The starting design is an 88-residue minibinder that lays its second strand along a strand of the target, the UPF0237 protein Smon_1499. Every structure and binding effect described here is computed rather than measured.

Target sequence: MKRTIITVVGLDKIGIIAKICNSLAEVDINILDISQSILEGYFNMIMIVDVTKSSIEHIKLQERLDLIGKELDIQIKAQKEEIFQSMHRV

Starting binder: GSLFIRAESGEEELDEFIEIVKKAIEKVKEELEKEPNFKVEVQANIYKLDGKRYYFLGIEPADIISLELAIKILENKLKQLEEIKKNQ

Computed backbone of the complex, before any changes:
């Protein structure tokens, strides 16, 4: 199983989760877990997704997410699980 | 200024992650004193993977939230993390 972690940050707006989930479904990426919170209008989300059957490469996934981020004025980052879990910085 | 913090930890490293969040709060407070109008983005998340908890912190410059709100977000997450530790 190949996993990717997607992080979302920005001011809360209608449709953030829906647009991201729809884009993942279009390219055969399954969502394994979602954790999100809103504090004083600040939207904060992390998703774990299964990219094993993805129809696109990681670079193209990030490009798709960047377009959504520009549309909604939010920041969306995708990082492969092995890179994400091996980074310990302060 | 410049404020970049990124850390992740697994379930066994909760104590270490709590200290990282405490240090991040101190650094944001220092930046607030130096540049009160500086803005950041903040991610402070708890997620599950294969039945285990993982912790993530990310702070970087961005025209998104004030340093005061960033402190509130981090302090709220710290309380959540300390409650998890208390219930272990």
């Amino acid at each position: 199983m190949k996993r990717t972690i997607i992080t979302v940050v920005g001011l809360d707006k209608i449709g953030i989760i829906a647009k991201i989930c729809n884009s993942l479904a279009e390219v055969d990426i399954n969502i394994l877990d979602i954790s999100q919170s809103i504090l004083e209008g600040y939207f904060n989300m992390i998703m774990i997704v299964d990219v094993t059957k993805s129809s696109i490469e990681h670079i193209k996934l990030q490009e798709r997410l960047d377009l959504i981020g520009k549309e909604l004025d939010i920041q969306i980052k995708a990082q492969k699980e092995e890179i994400f879990q091996s980074m310990h910085r302060v | 200024g410049s404020l970049f913090i990124r850390a992740e930890s697994g379930e066994e490293e909760l104590d270490e992650f709590i200290e990282i969040v405490k240090k991040a709060i101190e650094k944001v407070k220092e930046e607030l004193e130096k540049e009160p109008n500086f803005k950041v983005e903040v991610q402070a998340n708890i997620y599950k993977l294969d039945g285990k908890r993982y912790y993530f912190l990310g702070i970087e410059p961005a025209d998104i939230i004030s340093l005061e709100l960033a402190i509130k977000i981090l302090e709220n997450k710290l309380k959540q993390l300390e409650e998890i530790k208390k219930n272990q």

Binder V42 and A44 make backbone hydrogen bonds to target Y42 and N44, while binder Q43, N45, Y47 and L49 lie across the target's sheet. On one flank, the binder's first strand meets the target's C-terminal residues; on the other, its second helix meets target L39, E40 and Y42. Each trial modifies the best design so far, called the baseline.

Trial 1 is mutant G58R+K77F, and predicted binding is enhanced. On the binder's third strand, glycine has no lasting contact, whereas R58 reaches target T7 with a hydrogen bond, despite the nearby positive charge of target K77. Binder Q43 shifts its hydrogen bonding from target T7 to N44 and the M45 backbone. The binder's own position 77, in the second helix, stays off the interface. Arginine seems the likelier contributor, but neither replacement is isolated, and both are kept.

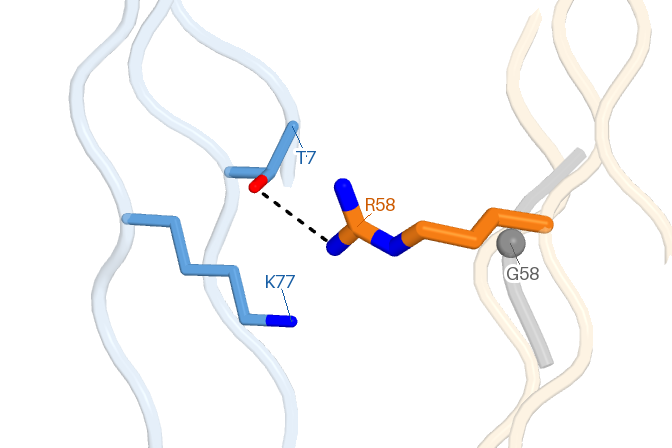
G58R beside target T7 and K77, with the old side chain gray, the new one orange and target residues blue. Only one of the repeated predictions is pictured each time, with dashes for its possible hydrogen bonds; the text follows the consensus of the predictions, so the two can differ.

In trial 2, G10P boosts predicted binding and joins the baseline. Neither residue at this first-strand position holds the target, although binder Y47 gains packing against target F84. Proline restricts the backbone far more than glycine, so the benefit may be indirect.

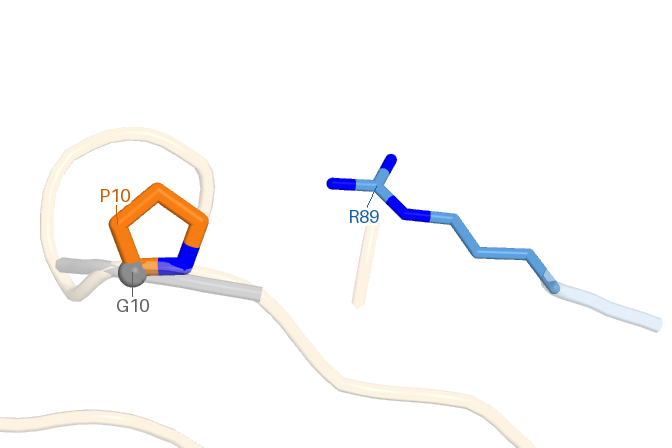
G10P with target R89.

Trial 3, A7S+K27R, is expected to leave the binder holding the target about as tightly. Binder position 7 goes from grazing target R89 to grazing H88, and position 27, in the first helix, remains outside the interface. With little contact involved, the similar outcome is understandable. The baseline stands.

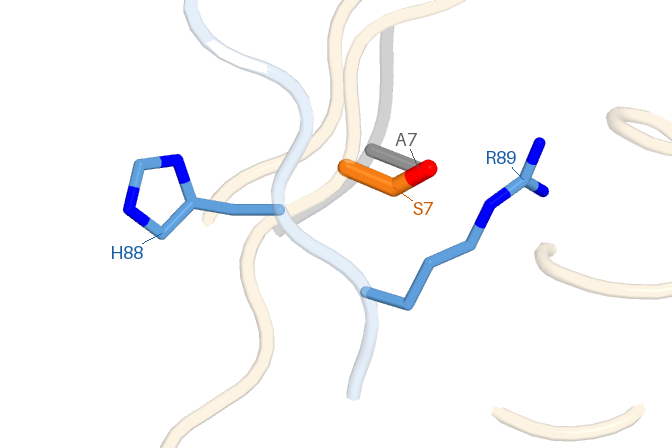
A7S with target H88 and R89.

In the R6L+N45V variant of trial 4, predicted recognition of the target is far poorer. In the baseline, binder R6 hydrogen-bonds to the backbone of target F84 and rests against M87, while binder N45 lies on target I46. The variant cannot be placed reliably on the target, so there are no new contacts to interpret. Both replacements are dropped.

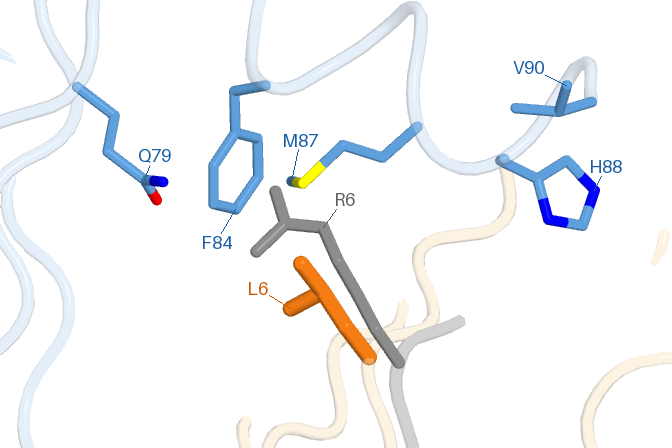
R6L with target Q79, F84 and M87.

Predicted affinity for L49S, trial 5, is severely compromised. Leucine, at the end of the binder's second strand, packs against target R3 and E81. Serine offers a hydrogen bond to E81 instead, and binder R6 loses its contact with target M87. A small polar group apparently cannot make up for leucine's nonpolar bulk against these long side chains, so L49 stays.

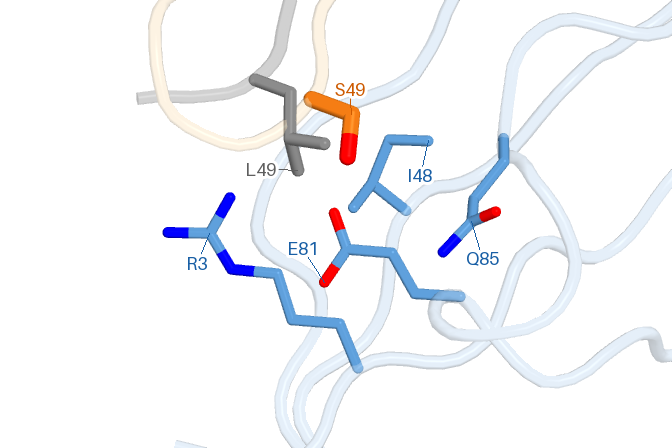
L49S with target R3, I48, E81 and Q85.

Trial 6 is mutant A44S+N76F, and computed binding is diminished. Binder S44 retains the backbone hydrogen bond to target N44 and adds another bond to that residue. In the second helix, F76 leans on target L39 as asparagine does. These contacts do not explain the decline, and the pair is discarded.

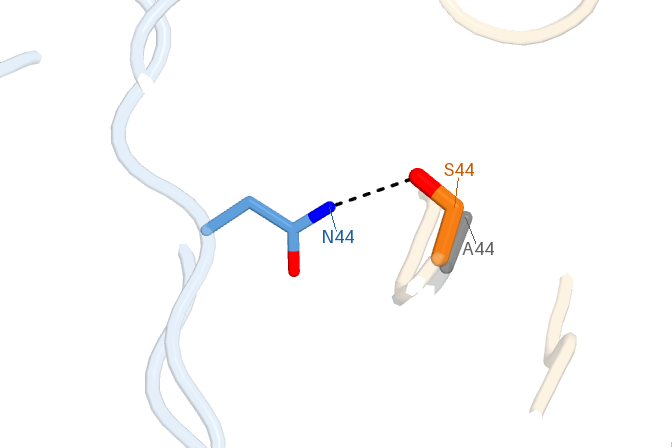
A44S with target N44.

In trial 7, Q43A+K72H reduces modelled binding. Binder Q43 covers target T7 and V9 and hydrogen-bonds to N44 and the M45 backbone; alanine hardly reaches that surface. Binder H72 still packs against and hydrogen-bonds to target E40, but lysine's salt bridge is gone. Either loss could matter, despite new packing by binder E41 and F56. Neither replacement is kept.

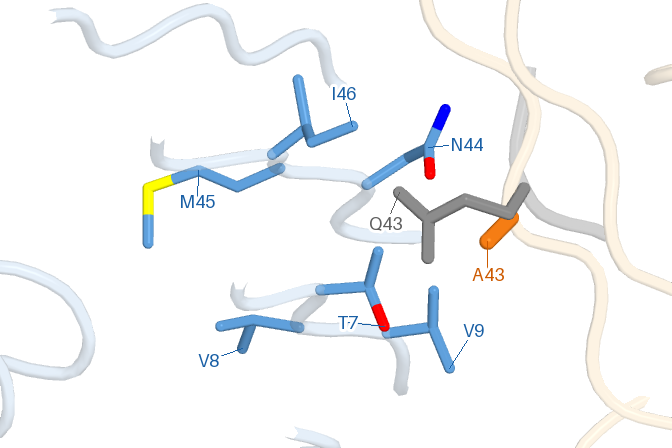
Q43A with target T7, V9, N44 and M45.

Trial 8, A7E+E8Q, is predicted to leave the binder holding the target more tightly. Binder position 7 remains at the fringe. At position 8, glutamate only brushes target F84 and Q85, whereas glutamine hydrogen-bonds to Q85, packs against Q85 and H88, and makes a backbone hydrogen bond to R89. Binder Y47 also gains a hydrogen bond to target Q85. A neutral amide, able to donate as well as accept hydrogen bonds, may suit this patch, though its effect is not isolated. Both replacements enter the baseline.

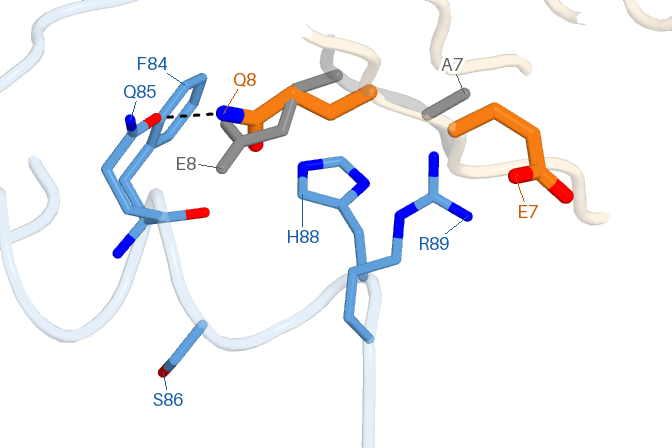
A7E+E8Q with target F84, Q85, H88 and R89.

In the R6V variant of trial 9, computed recognition is essentially intact. Valine keeps the packing against target M87 but gives up arginine's current hydrogen bond to target Q79. Binder R58 picks up that partner and F56 reaches target M87, while binder I46 loses its backbone bond to target S35. These shifts may cancel out. The baseline retains R6.

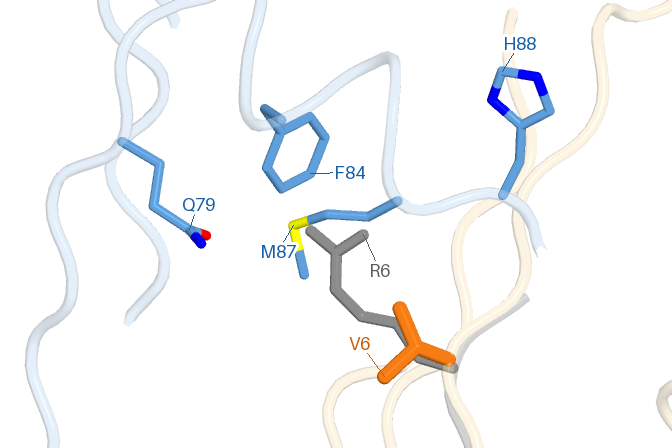
R6V with target Q79, F84 and M87.

Modelled affinity for N45Y+R58Y, trial 10, is compromised. Binder Y45 spreads beyond target I46 onto T7, N44 and M45, hydrogen-bonding to the latter two. However, binder Y58 lets go of the target, Q43 loses contacts with target T7 and N44, and E41 loses its salt bridge. The large ring at position 45 may be displacing useful neighbours, and the pair is set aside.

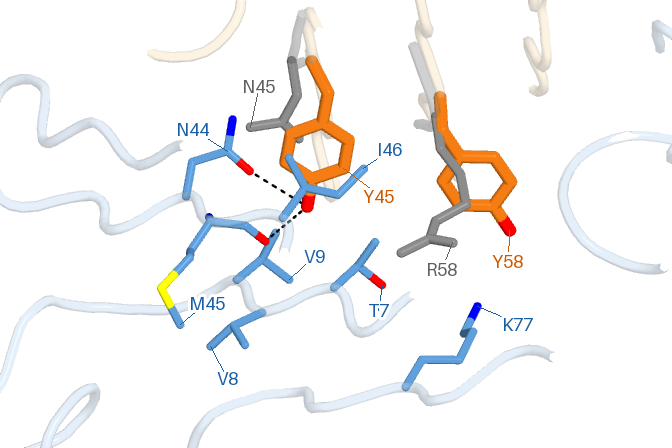
N45Y+R58Y with target T7, N44, M45, I46 and K77.

Trial 11 is mutant E41A, and predicted binding is enhanced. The second-strand glutamate packs against target V9 and forms a salt bridge with target K77; alanine only skims the surface. Binder R58 now packs against that lysine, and binder E60 hydrogen-bonds to target Q75, although binder I64 and L69 lose some packing. A smaller residue may let its neighbours settle better, even at the cost of a salt bridge. A41 is carried forward.

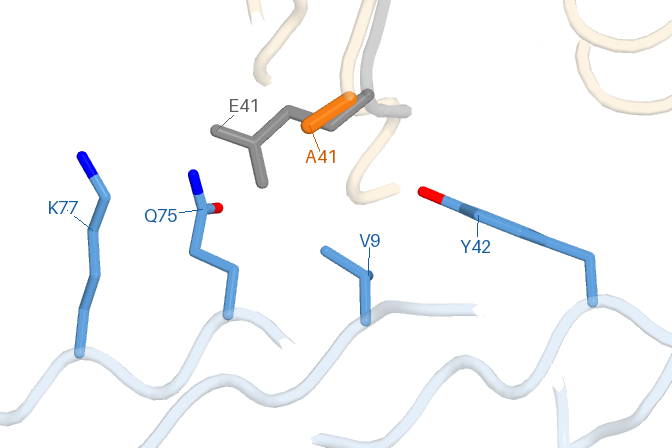
E41A with target V9, Y42, Q75 and K77.

In trial 12, A62H+I73M reduces computed binding. In a binder loop, H62 turns a faint contact with target Q75 into packing, while M73 in the second helix sits on target Y42 as isoleucine does. Packing also grows elsewhere, so the contacts offer no clear cause. The baseline is unchanged.

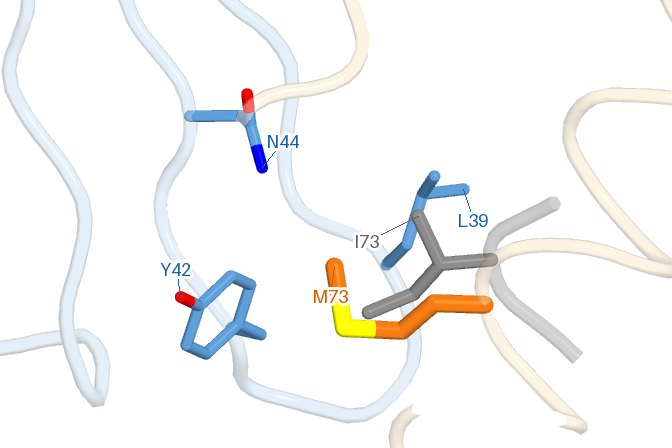
I73M with target L39, Y42 and N44.

Trial 13, Q8F+N45L, is expected to leave the binder holding the target much less tightly. Binder F8 lies against target Q85 and H88, but its ring cannot reproduce glutamine's hydrogen bonds to the backbone of target F84 and Q85. Binder L45 keeps the contact with target I46, and L49 loses its contact with target Q85. Removing either amide could be responsible, and both replacements are dropped.

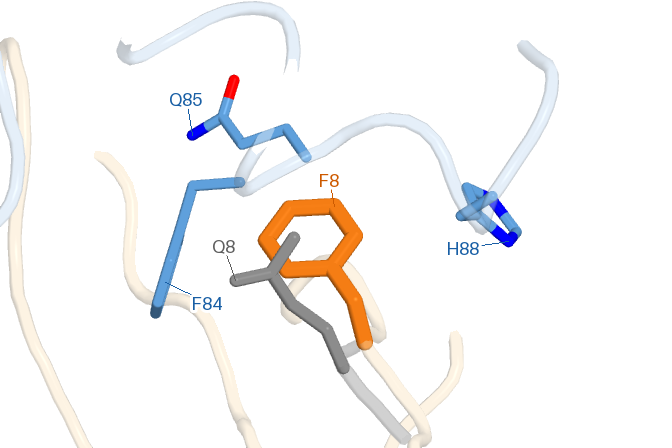
Q8F with target F84, Q85 and H88.

In the V42F variant of trial 14, modelled recognition is far poorer. Binder F42 keeps the backbone hydrogen bond to target Y42 and adds packing against it. Yet binder R58 loses its hold on target T7 and K77, and binder K72 loses its salt bridge to target E40. Extra bulk on the pairing strand seems to disturb the wider interface, so valine stays.

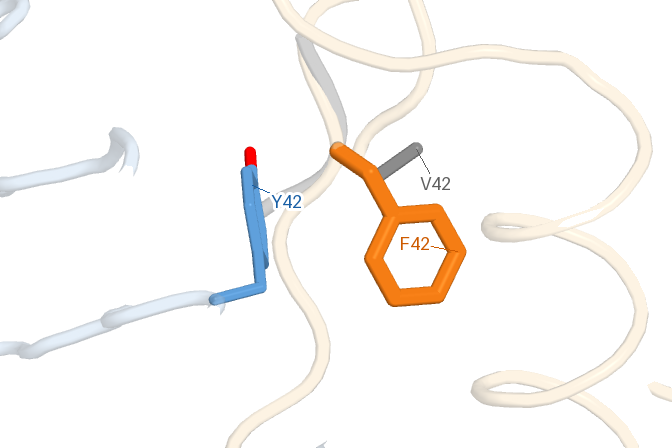
V42F with target Y42.

Predicted affinity for V42W, trial 15, is severely compromised. Tryptophan packs against target V9, Y42 and N44, and the backbone hydrogen bond moves from target Y42 to N44. Next door, binder Q43 bonds to the backbone of target V8 but loses its bonds to N44 and M45 and its packing on V9. Again, a large ring appears to disrupt the fit, and it is not kept.

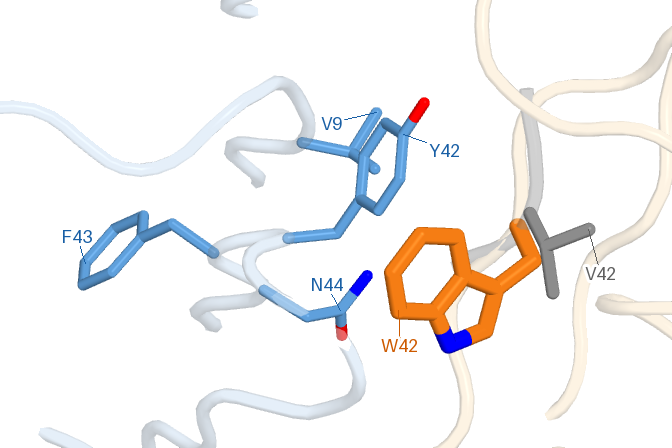
V42W with target V9, Y42, F43 and N44.

Trial 16 is mutant Q43N, and computed binding is diminished. Asparagine still touches target T7 and V9 and bonds to the M45 backbone, but the hydrogen bond to N44 disappears, as does binder R58's packing against target K77. An amide one carbon shorter probably cannot span both partners. Glutamine remains.

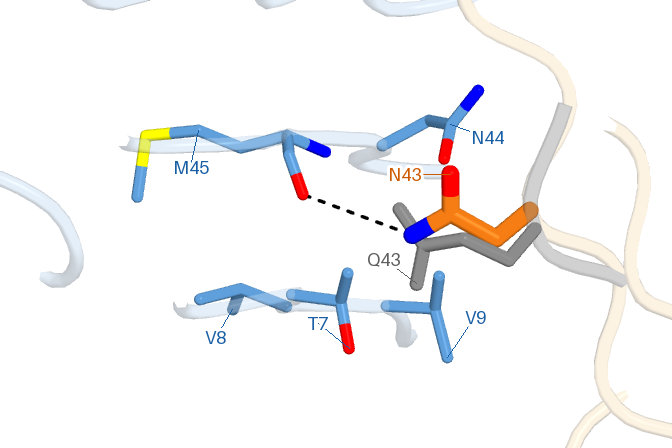
Q43N with target T7, V9, N44 and M45.

The best design is the baseline from trial 11, carrying A7E+E8Q+G10P+E41A+G58R+K77F, and it is predicted to bind far better than the start.

Final binder: GSLFIREQSPEEELDEFIEIVKKAIEKVKEELEKEPNFKVAVQANIYKLDGKRYYFLRIEPADIISLELAIKILENFLKQLEEIKKNQ

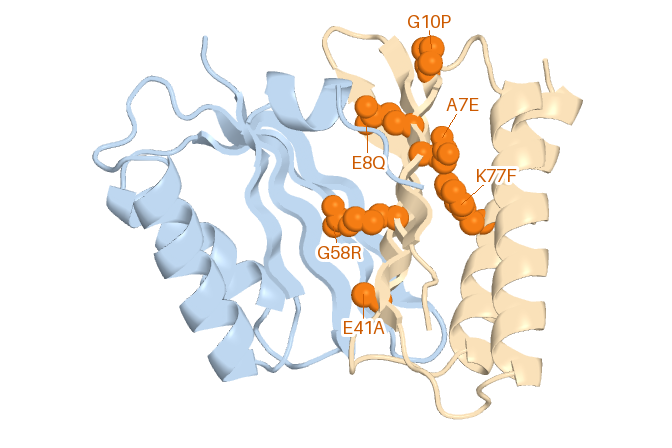
The final complex, with the target pale blue, the binder pale orange and side chains that differ from the start as orange spheres.

For this target, the predictions favor a closely paired second strand in the binder: small alanine at 41, compact valine at 42, glutamine at 43 to reach target N44 and M45, and leucine at 49 to pack against target R3 and E81. Binder A44 and N45 are sensible to retain, although they are only ever replaced alongside another residue. Around that strand, the favored binder has R58 reaching target T7, Q8 bonding to the backbone of target F84 and Q85, and K72 pairing with target E40, all supported by paired replacements only. Proline is preferred to glycine at binder position 10, and position 6 accepts arginine or valine against target M87.

The predictions argue against large aromatics at binder position 42, a shorter side chain at 43 and serine at 49. They also caution against gaining local contacts at the expense of the hydrogen bonds that binder Q43 and R58 make to the target's sheet.